# Designing a minibinder for a cytochrome c domain

A lone tyrosine, set in a loop and surrounded by lysines, was the most distinctive residue of the site. The target was a cytochrome c domain-containing protein from a Deltaproteobacteria bacterium. All structures and effects on binding described here were computed by a predictive model, not measured.

Target sequence: MRQIFHWPVMGGIGLLIISTTVEMSIAAPVGLALYKKACKKCHGKLGEGKKSKADPSKFKYPPINQLSEENLGKAINKYREMWQRQTFNKTEKKMAKPSGKLSDEDIKALVAFITSKLKKNE

Starting binder: QNYEDLSPEQQEAFDEILPKLYDFLDEVRKVDDEDEQERMIREFAREMMPLLGGNVQAGYEFYDFVEDAVLLDFDPDNVESFLVDFLEEN

Folding the sequences together gives this model.
Amino acid sequence: MRQIFHWPVMGGIGLLIISTTVEMSIAAPVGLALYKKACKKCHGKLGEGKKSKADPSKFKYPPINQLSEENLGKAINKYREMWQRQTFNKTEKKMAKPSGKLSDEDIKALVAFITSKLKKNE
Amino acid sequence: QNYEDLSPEQQEAFDEILPKLYDFLDEVRKVDDEDEQERMIREFAREMMPLLGGNVQAGYEFYDFVEDAVLLDFDPDNVESFLVDFLEEN
Repeated sequence: MRQIFHWPVMGGIGLLIISTTVEMSIAAPVGLALYKKACKKCHGKLGEGKKSKADPSKFKYPPINQLSEENLGKAINKYREMWQRQTFNKTEKKMAKPSGKLSDEDIKALVAFITSKLKKNE
Repeated sequence: QNYEDLSPEQQEAFDEILPKLYDFLDEVRKVDDEDEQERMIREFAREMMPLLGGNVQAGYEFYDFVEDAVLLDFDPDNVESFLVDFLEEN
């Protein structure tokens, strides 16, 4: 007599409520952990960047919380490729090294975290 | 840029700073607390400032350099190469 899933109206509402609450548990924990490990010390807790001590009008490490999902993914992948091919100058090495060990799935998790949780336009 | 391209004064600074920088990097990398690392870098930059001509701006520029070495985990060859570049530029 357990017919919860046979009640389209009630089961649909209950399933929608359950599905809605499950959406609150996105892959953010994986992206957050990667961000803390590889990005946060340079780009800041909120992706806001870090100013130069010598010239506070300039970013030493640029903000990344305004980039689109596509541009952020392309940028990280570009630096990863530079590391893997060893085709970077000293400046580029600063991003190539932390990017170089990231898997495709790591990049996806980072991009999703940054654009969904850190994007400043909210 | 090579060590040999530095002025005699810059070479003297390099020779004194480099071993202290290696020792500092070994110490700071054992610390997990970001605020403590920032204090350590600031204190080290202040300590090295006399070797950089003693001005505050050189101290701030050195702070930025050392922060890179810490956060990006420079290996010894990178530390040497970047210190040469720093002294040539400042």

In the starting model, the binder's third helix lay against that tyrosine, target Y61, and the loop leading to it from target K50. The second helix reached target K41 and K50, and the fourth met target K90 and K93. Each variant was made from, and compared with, the parent sequence, meaning the best design up to that point.

## 1. Y60E

Y60E, in the binder's third helix, gave a far poorer predicted binder. The tyrosine had rested against target K53 and A54, whereas the glutamate variant could not be placed reliably on the target. An acid might seem a natural partner for lysine, but the broad ring probably supplied packing that charge could not replace.

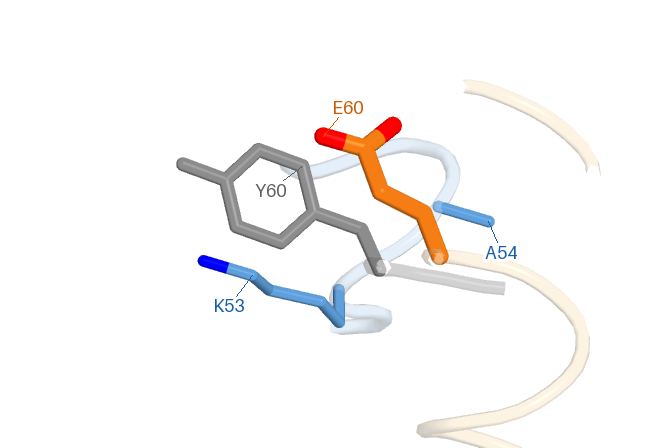
Binder mutation Y60E, with the old side chain in gray, the new one in orange, and target K53 and A54 in blue. These views use one predicted model apiece and draw its polar contacts as dashes; the discussion ignores those that don't recur across predictions.

## 2. D68Q

The third-helix mutation D68Q was predicted to be severely damaging. The aspartate had formed salt bridges with target K60 and K94 and a hydrogen bond with target Y61. With glutamine, no dependable binding arrangement emerged. Glutamine can form hydrogen bonds but is neutral and longer, suggesting that the charge, the short reach or both mattered.

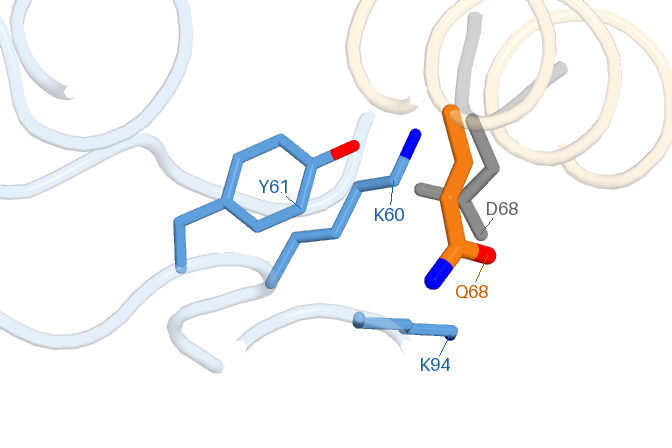
D68Q near target K60, Y61 and K94, with the variant superimposed on the parent's pose.

## 3. E67Q and L72K

With E67Q and L72K together in the third helix, the modelled interface deteriorated sharply. Binder E67 had paired with target K50 and K60, while binder L72 had leaned on target K94 and hydrogen-bonded through its backbone to target K97. The variant's placement was uncertain. Removing an acid and adding a base plausibly worked against so many lysines, though neither mutation could be blamed alone.

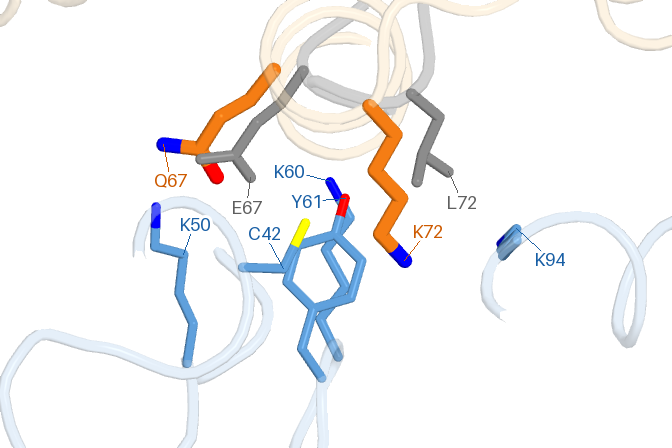
E67Q and L72K overlaid on the parent's pose, beside target C42, K50, K60, Y61 and K94.

## 4. L72F

The L72F variant scored below the parent sequence. Phenylalanine kept the packing against target K94 and also touched target C42 and Y61, but the backbone hydrogen bond to target K97 disappeared. The rigid ring may have fitted less comfortably than leucine despite its added neighbours.

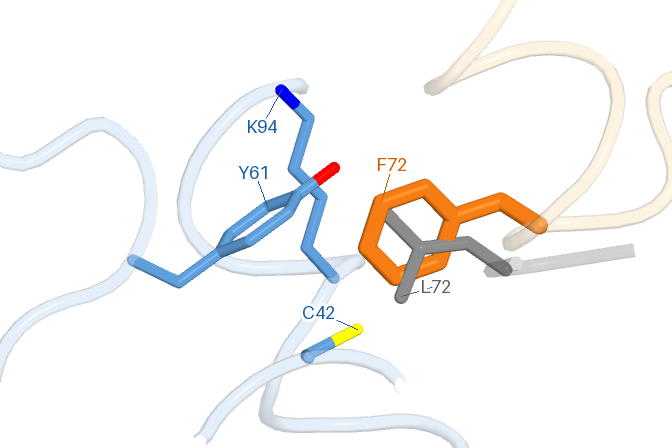
L72F with target C42, Y61 and K94.

## 5. E34P and Q57D

Combining E34P in the second helix with Q57D in the third produced what was expected to be a much weaker binder. Binder E34 had lain against target K41, and binder Q57 had hydrogen-bonded to the backbone of target A54. Neither replacement held a lasting contact. Proline can distort a helix, and aspartate lacks both the reach and the hydrogen-bond donor of glutamine, so either could have contributed.

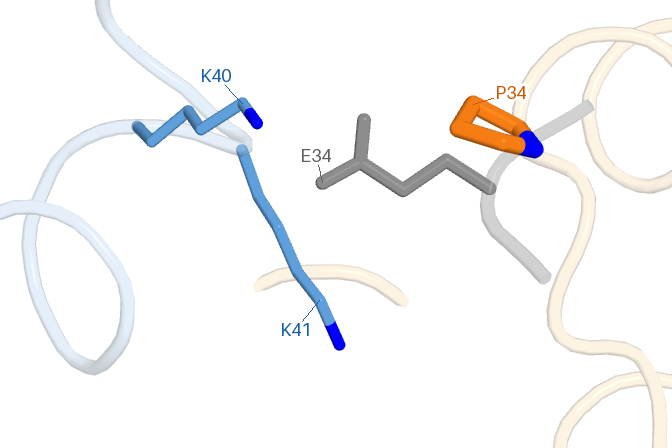
E34P beside target K40 and K41.

## 6. Q57S

On its own, Q57S made a poorer predicted binder. The hydrogen bond to the backbone of target A54 was lost, and serine found no stable substitute. Although polar, it was probably too short to span the gap.

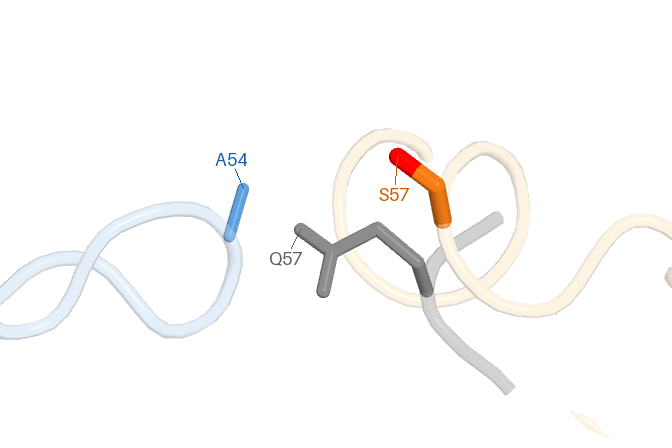
Q57S and target A54.

## 7. N78D

N78D, in the fourth helix, was predicted to be advantageous. Asparagine had hydrogen-bonded to target K93, and aspartate packed against the same lysine and formed a salt bridge with it. The two side chains are nearly identical in shape, so the gain likely came from adding charge where the geometry already suited it. This variant became the parent sequence.

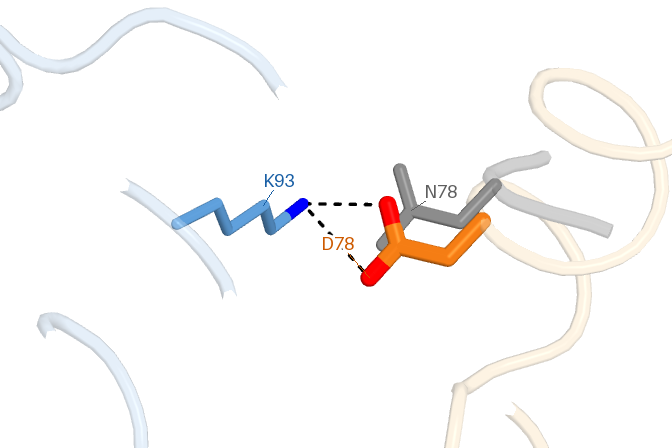
N78D next to target K93.

## 8. F82N

The fourth-helix mutation F82N left the modelled interface about as good as before. Phenylalanine had packed against target K90 and K94 in the parent sequence, while asparagine only grazed K90. That aromatic packing apparently contributed little. The mutation was not carried forward.

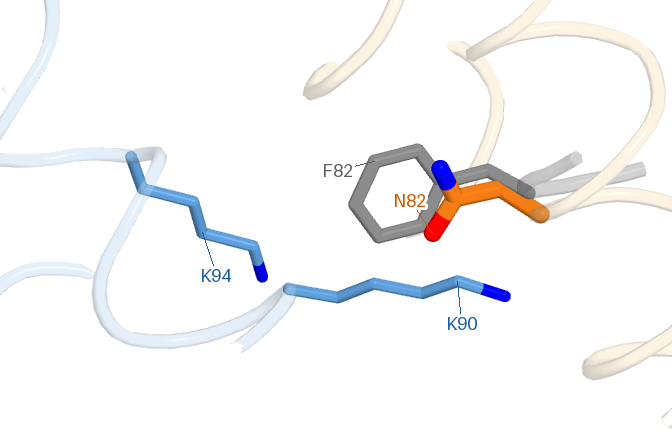
F82N with target K90 and K94.

## 9. D75E

D75E, in the loop between the binder's third and fourth helices, scored roughly level with the parent sequence. Both acids merely brushed target K97. Keeping the charge at such a peripheral position presumably changed little, and D75 stayed.

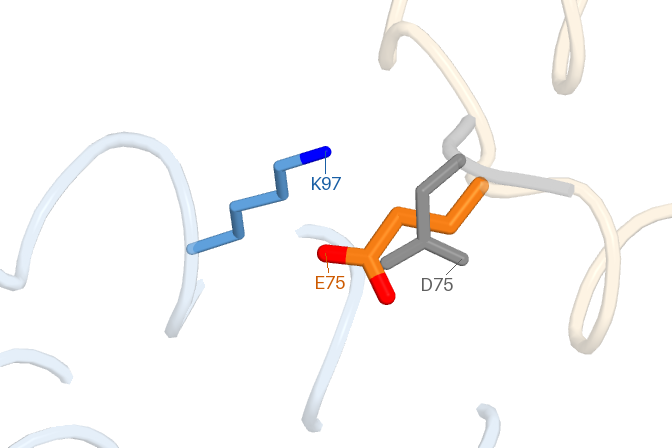
D75E and target K97.

## 10. L71F

In the third helix, L71F was predicted to be tolerated, with no clear gain. Leucine had sat against target K41, C42 and Y61. Phenylalanine kept K41 and C42 but lost Y61, while binder Q37 gained a hydrogen bond to target K41. These changes may have offset one another, and the parent sequence kept its leucine.

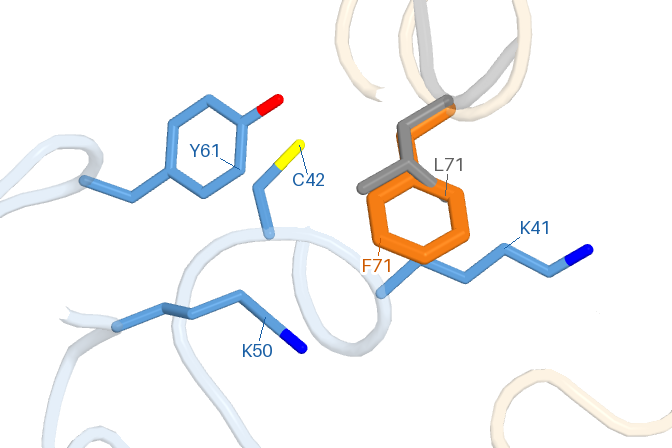
L71F among target K41, C42, K50 and Y61.

## 11. L72M

The L72M variant was expected to be a weaker binder. In the current parent sequence, leucine packed against target C42 and K94, and methionine exchanged the C42 contact for one with target Y61. Together with L72F, this suggested that hydrophobicity alone was insufficient and that leucine's compact, branched shape suited the position.

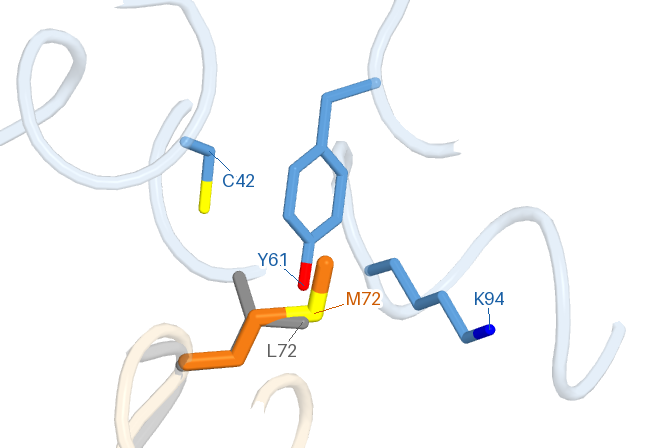
L72M beside target C42, Y61 and K94.

## 12. E38M

The modelled interface deteriorated with E38M in the second helix. This glutamate, paired with target K50 at the start, formed a salt bridge with target K53 in the current parent sequence. Methionine made no persistent contact, and the binder sat differently on the target. The acid may have helped orient the helix toward the lysine-rich loop.

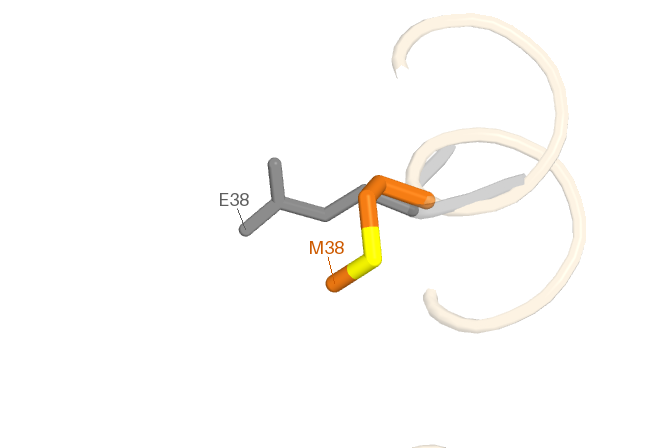
E38M, with the parent binder superimposed on the variant's pose and no target residue near enough to draw.

## 13. E61R and L72R

A variant carrying E61R and L72R, both in the third helix, scored far below the parent sequence. Binder R61 still lay against target A54, as the glutamate had. Binder R72 kept the packing with target K94 and hydrogen-bonded to its backbone, but lost target C42. These modest contact changes hardly explained so large a drop. Added positive charge facing the lysines was a plausible cause, although the two mutations were not tested separately.

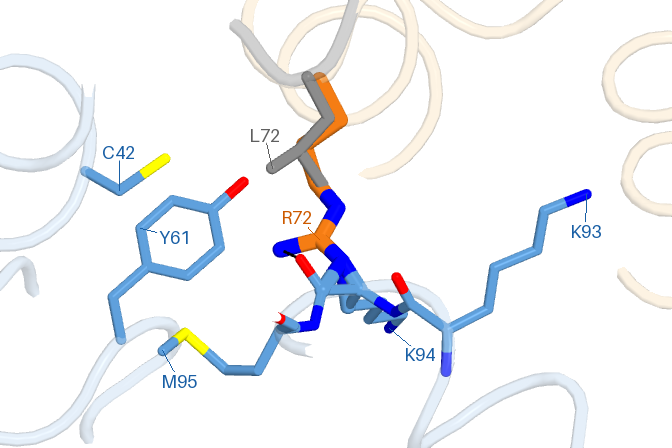
L72R with target C42, Y61, K93, K94 and M95.

## 14. D64E

D64E, in the middle of the third helix, was predicted to be highly damaging. Aspartate had nestled against target S52, K53 and K60, hydrogen-bonding to S52 and to the backbone of target K53 and A54. Its own backbone had also bonded to target K60. Glutamate maintained none of these contacts. Since the charge was unchanged, the extra methylene group probably pushed the carboxylate out of a closely fitted hydrogen-bond network.

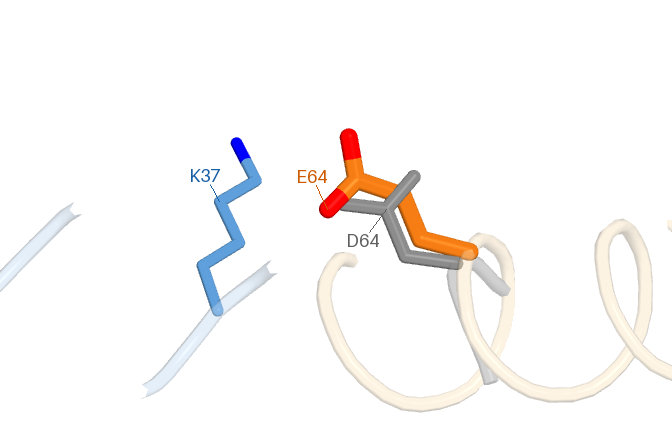
D64E and target K37, with the parent binder overlaid on the variant's pose.

## 15. R42D and G59A

With R42D in the second helix and G59A in the third, the modelled interface improved. Binder R42 had made no consistent target contact, whereas D42 formed a salt bridge with target K53. Neither glycine nor alanine at binder position 59 engaged the target, although alanine generally stabilizes helices. The charge reversal offered the more visible explanation, but its share of the gain was not isolated. Both mutations entered the parent sequence.

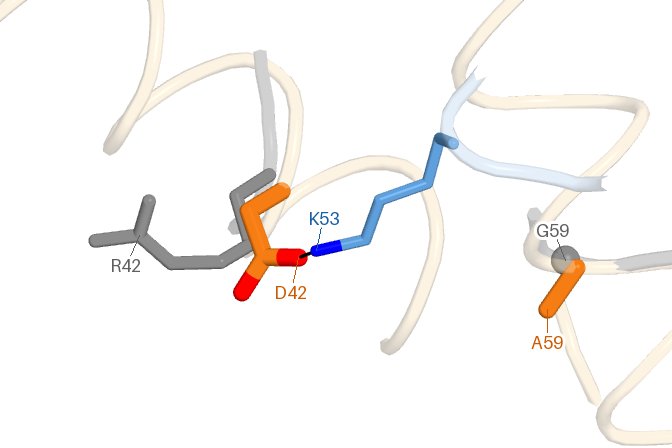
R42D and G59A, shown with target K53.

## 16. Y60M and D64K

The third-helix pair Y60M and D64K yielded a much poorer predicted binder. Binder Y60 and D64 had both engaged the target loop around K53 and A54. In the variant, the binder shifted to a different placement, where its M60 touched target W7 and its K64 had no regular partner. Losing both the ring and the fitted aspartate probably released the loop, consistent with the earlier single mutations at these positions.

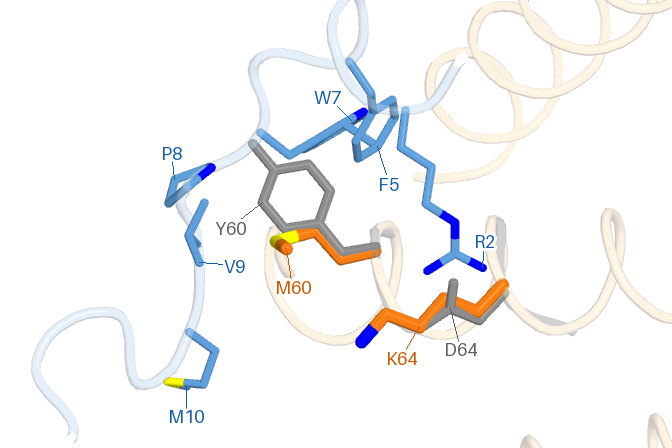
Y60M and D64K with target R2, F5, W7, P8, V9 and M10, the parent binder superimposed on the variant's pose.

## The resulting design

The best design carried R42D, G59A and N78D. It was a far better predicted binder than the starting sequence, and its interface was modelled with confidence.

Final binder: QNYEDLSPEQQEAFDEILPKLYDFLDEVRKVDDEDEQERMIDEFAREMMPLLGGNVQAAYEFYDFVEDAVLLDFDPDDVESFLVDFLEEN

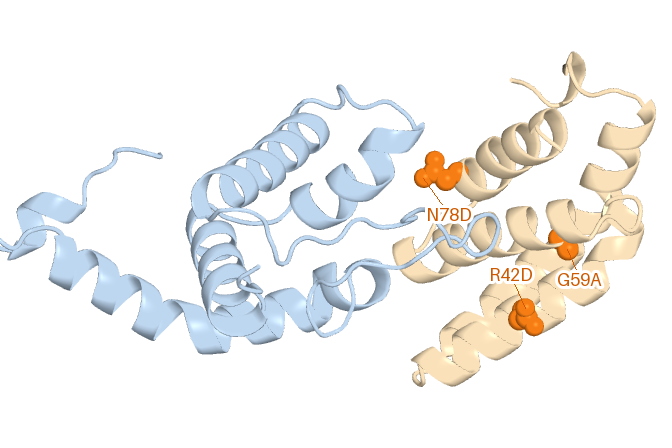
The whole final complex, with the target in pale blue, the binder in pale orange, and the side chains introduced by R42D, G59A and N78D as orange spheres.

## What the target wanted from a binder

The predictions favored an acidic binder centred on a closely fitted third helix. They preferred aspartate at binder position 64, against the target loop from S52 to A54, and at position 68, between target K60, Y61 and K94. Nearby, they favored an aromatic ring at binder position 60, the reach of glutamine at 57, and leucine at 72.

Around this core, the best model paired acids with lysines: binder E38 with target K50, binder D42 with target K53, binder E67 with target K50 and K60, and binder D78 with target K93. Binder D85 also paired with target K90 but was never varied. Binder positions 71, 75 and 82 each tolerated the one substitution tried.

The predictions argued against neutralizing binder E38 or D68, and against replacing binder L72 with other hydrophobic residues such as phenylalanine or methionine. Every variant that introduced lysine or arginine fared much worse, though each carried two mutations. Negative charge was not sufficient either, as Y60E and D64E showed. Acids were favored where they could reach a lysine without sacrificing existing packing or hydrogen-bond geometry.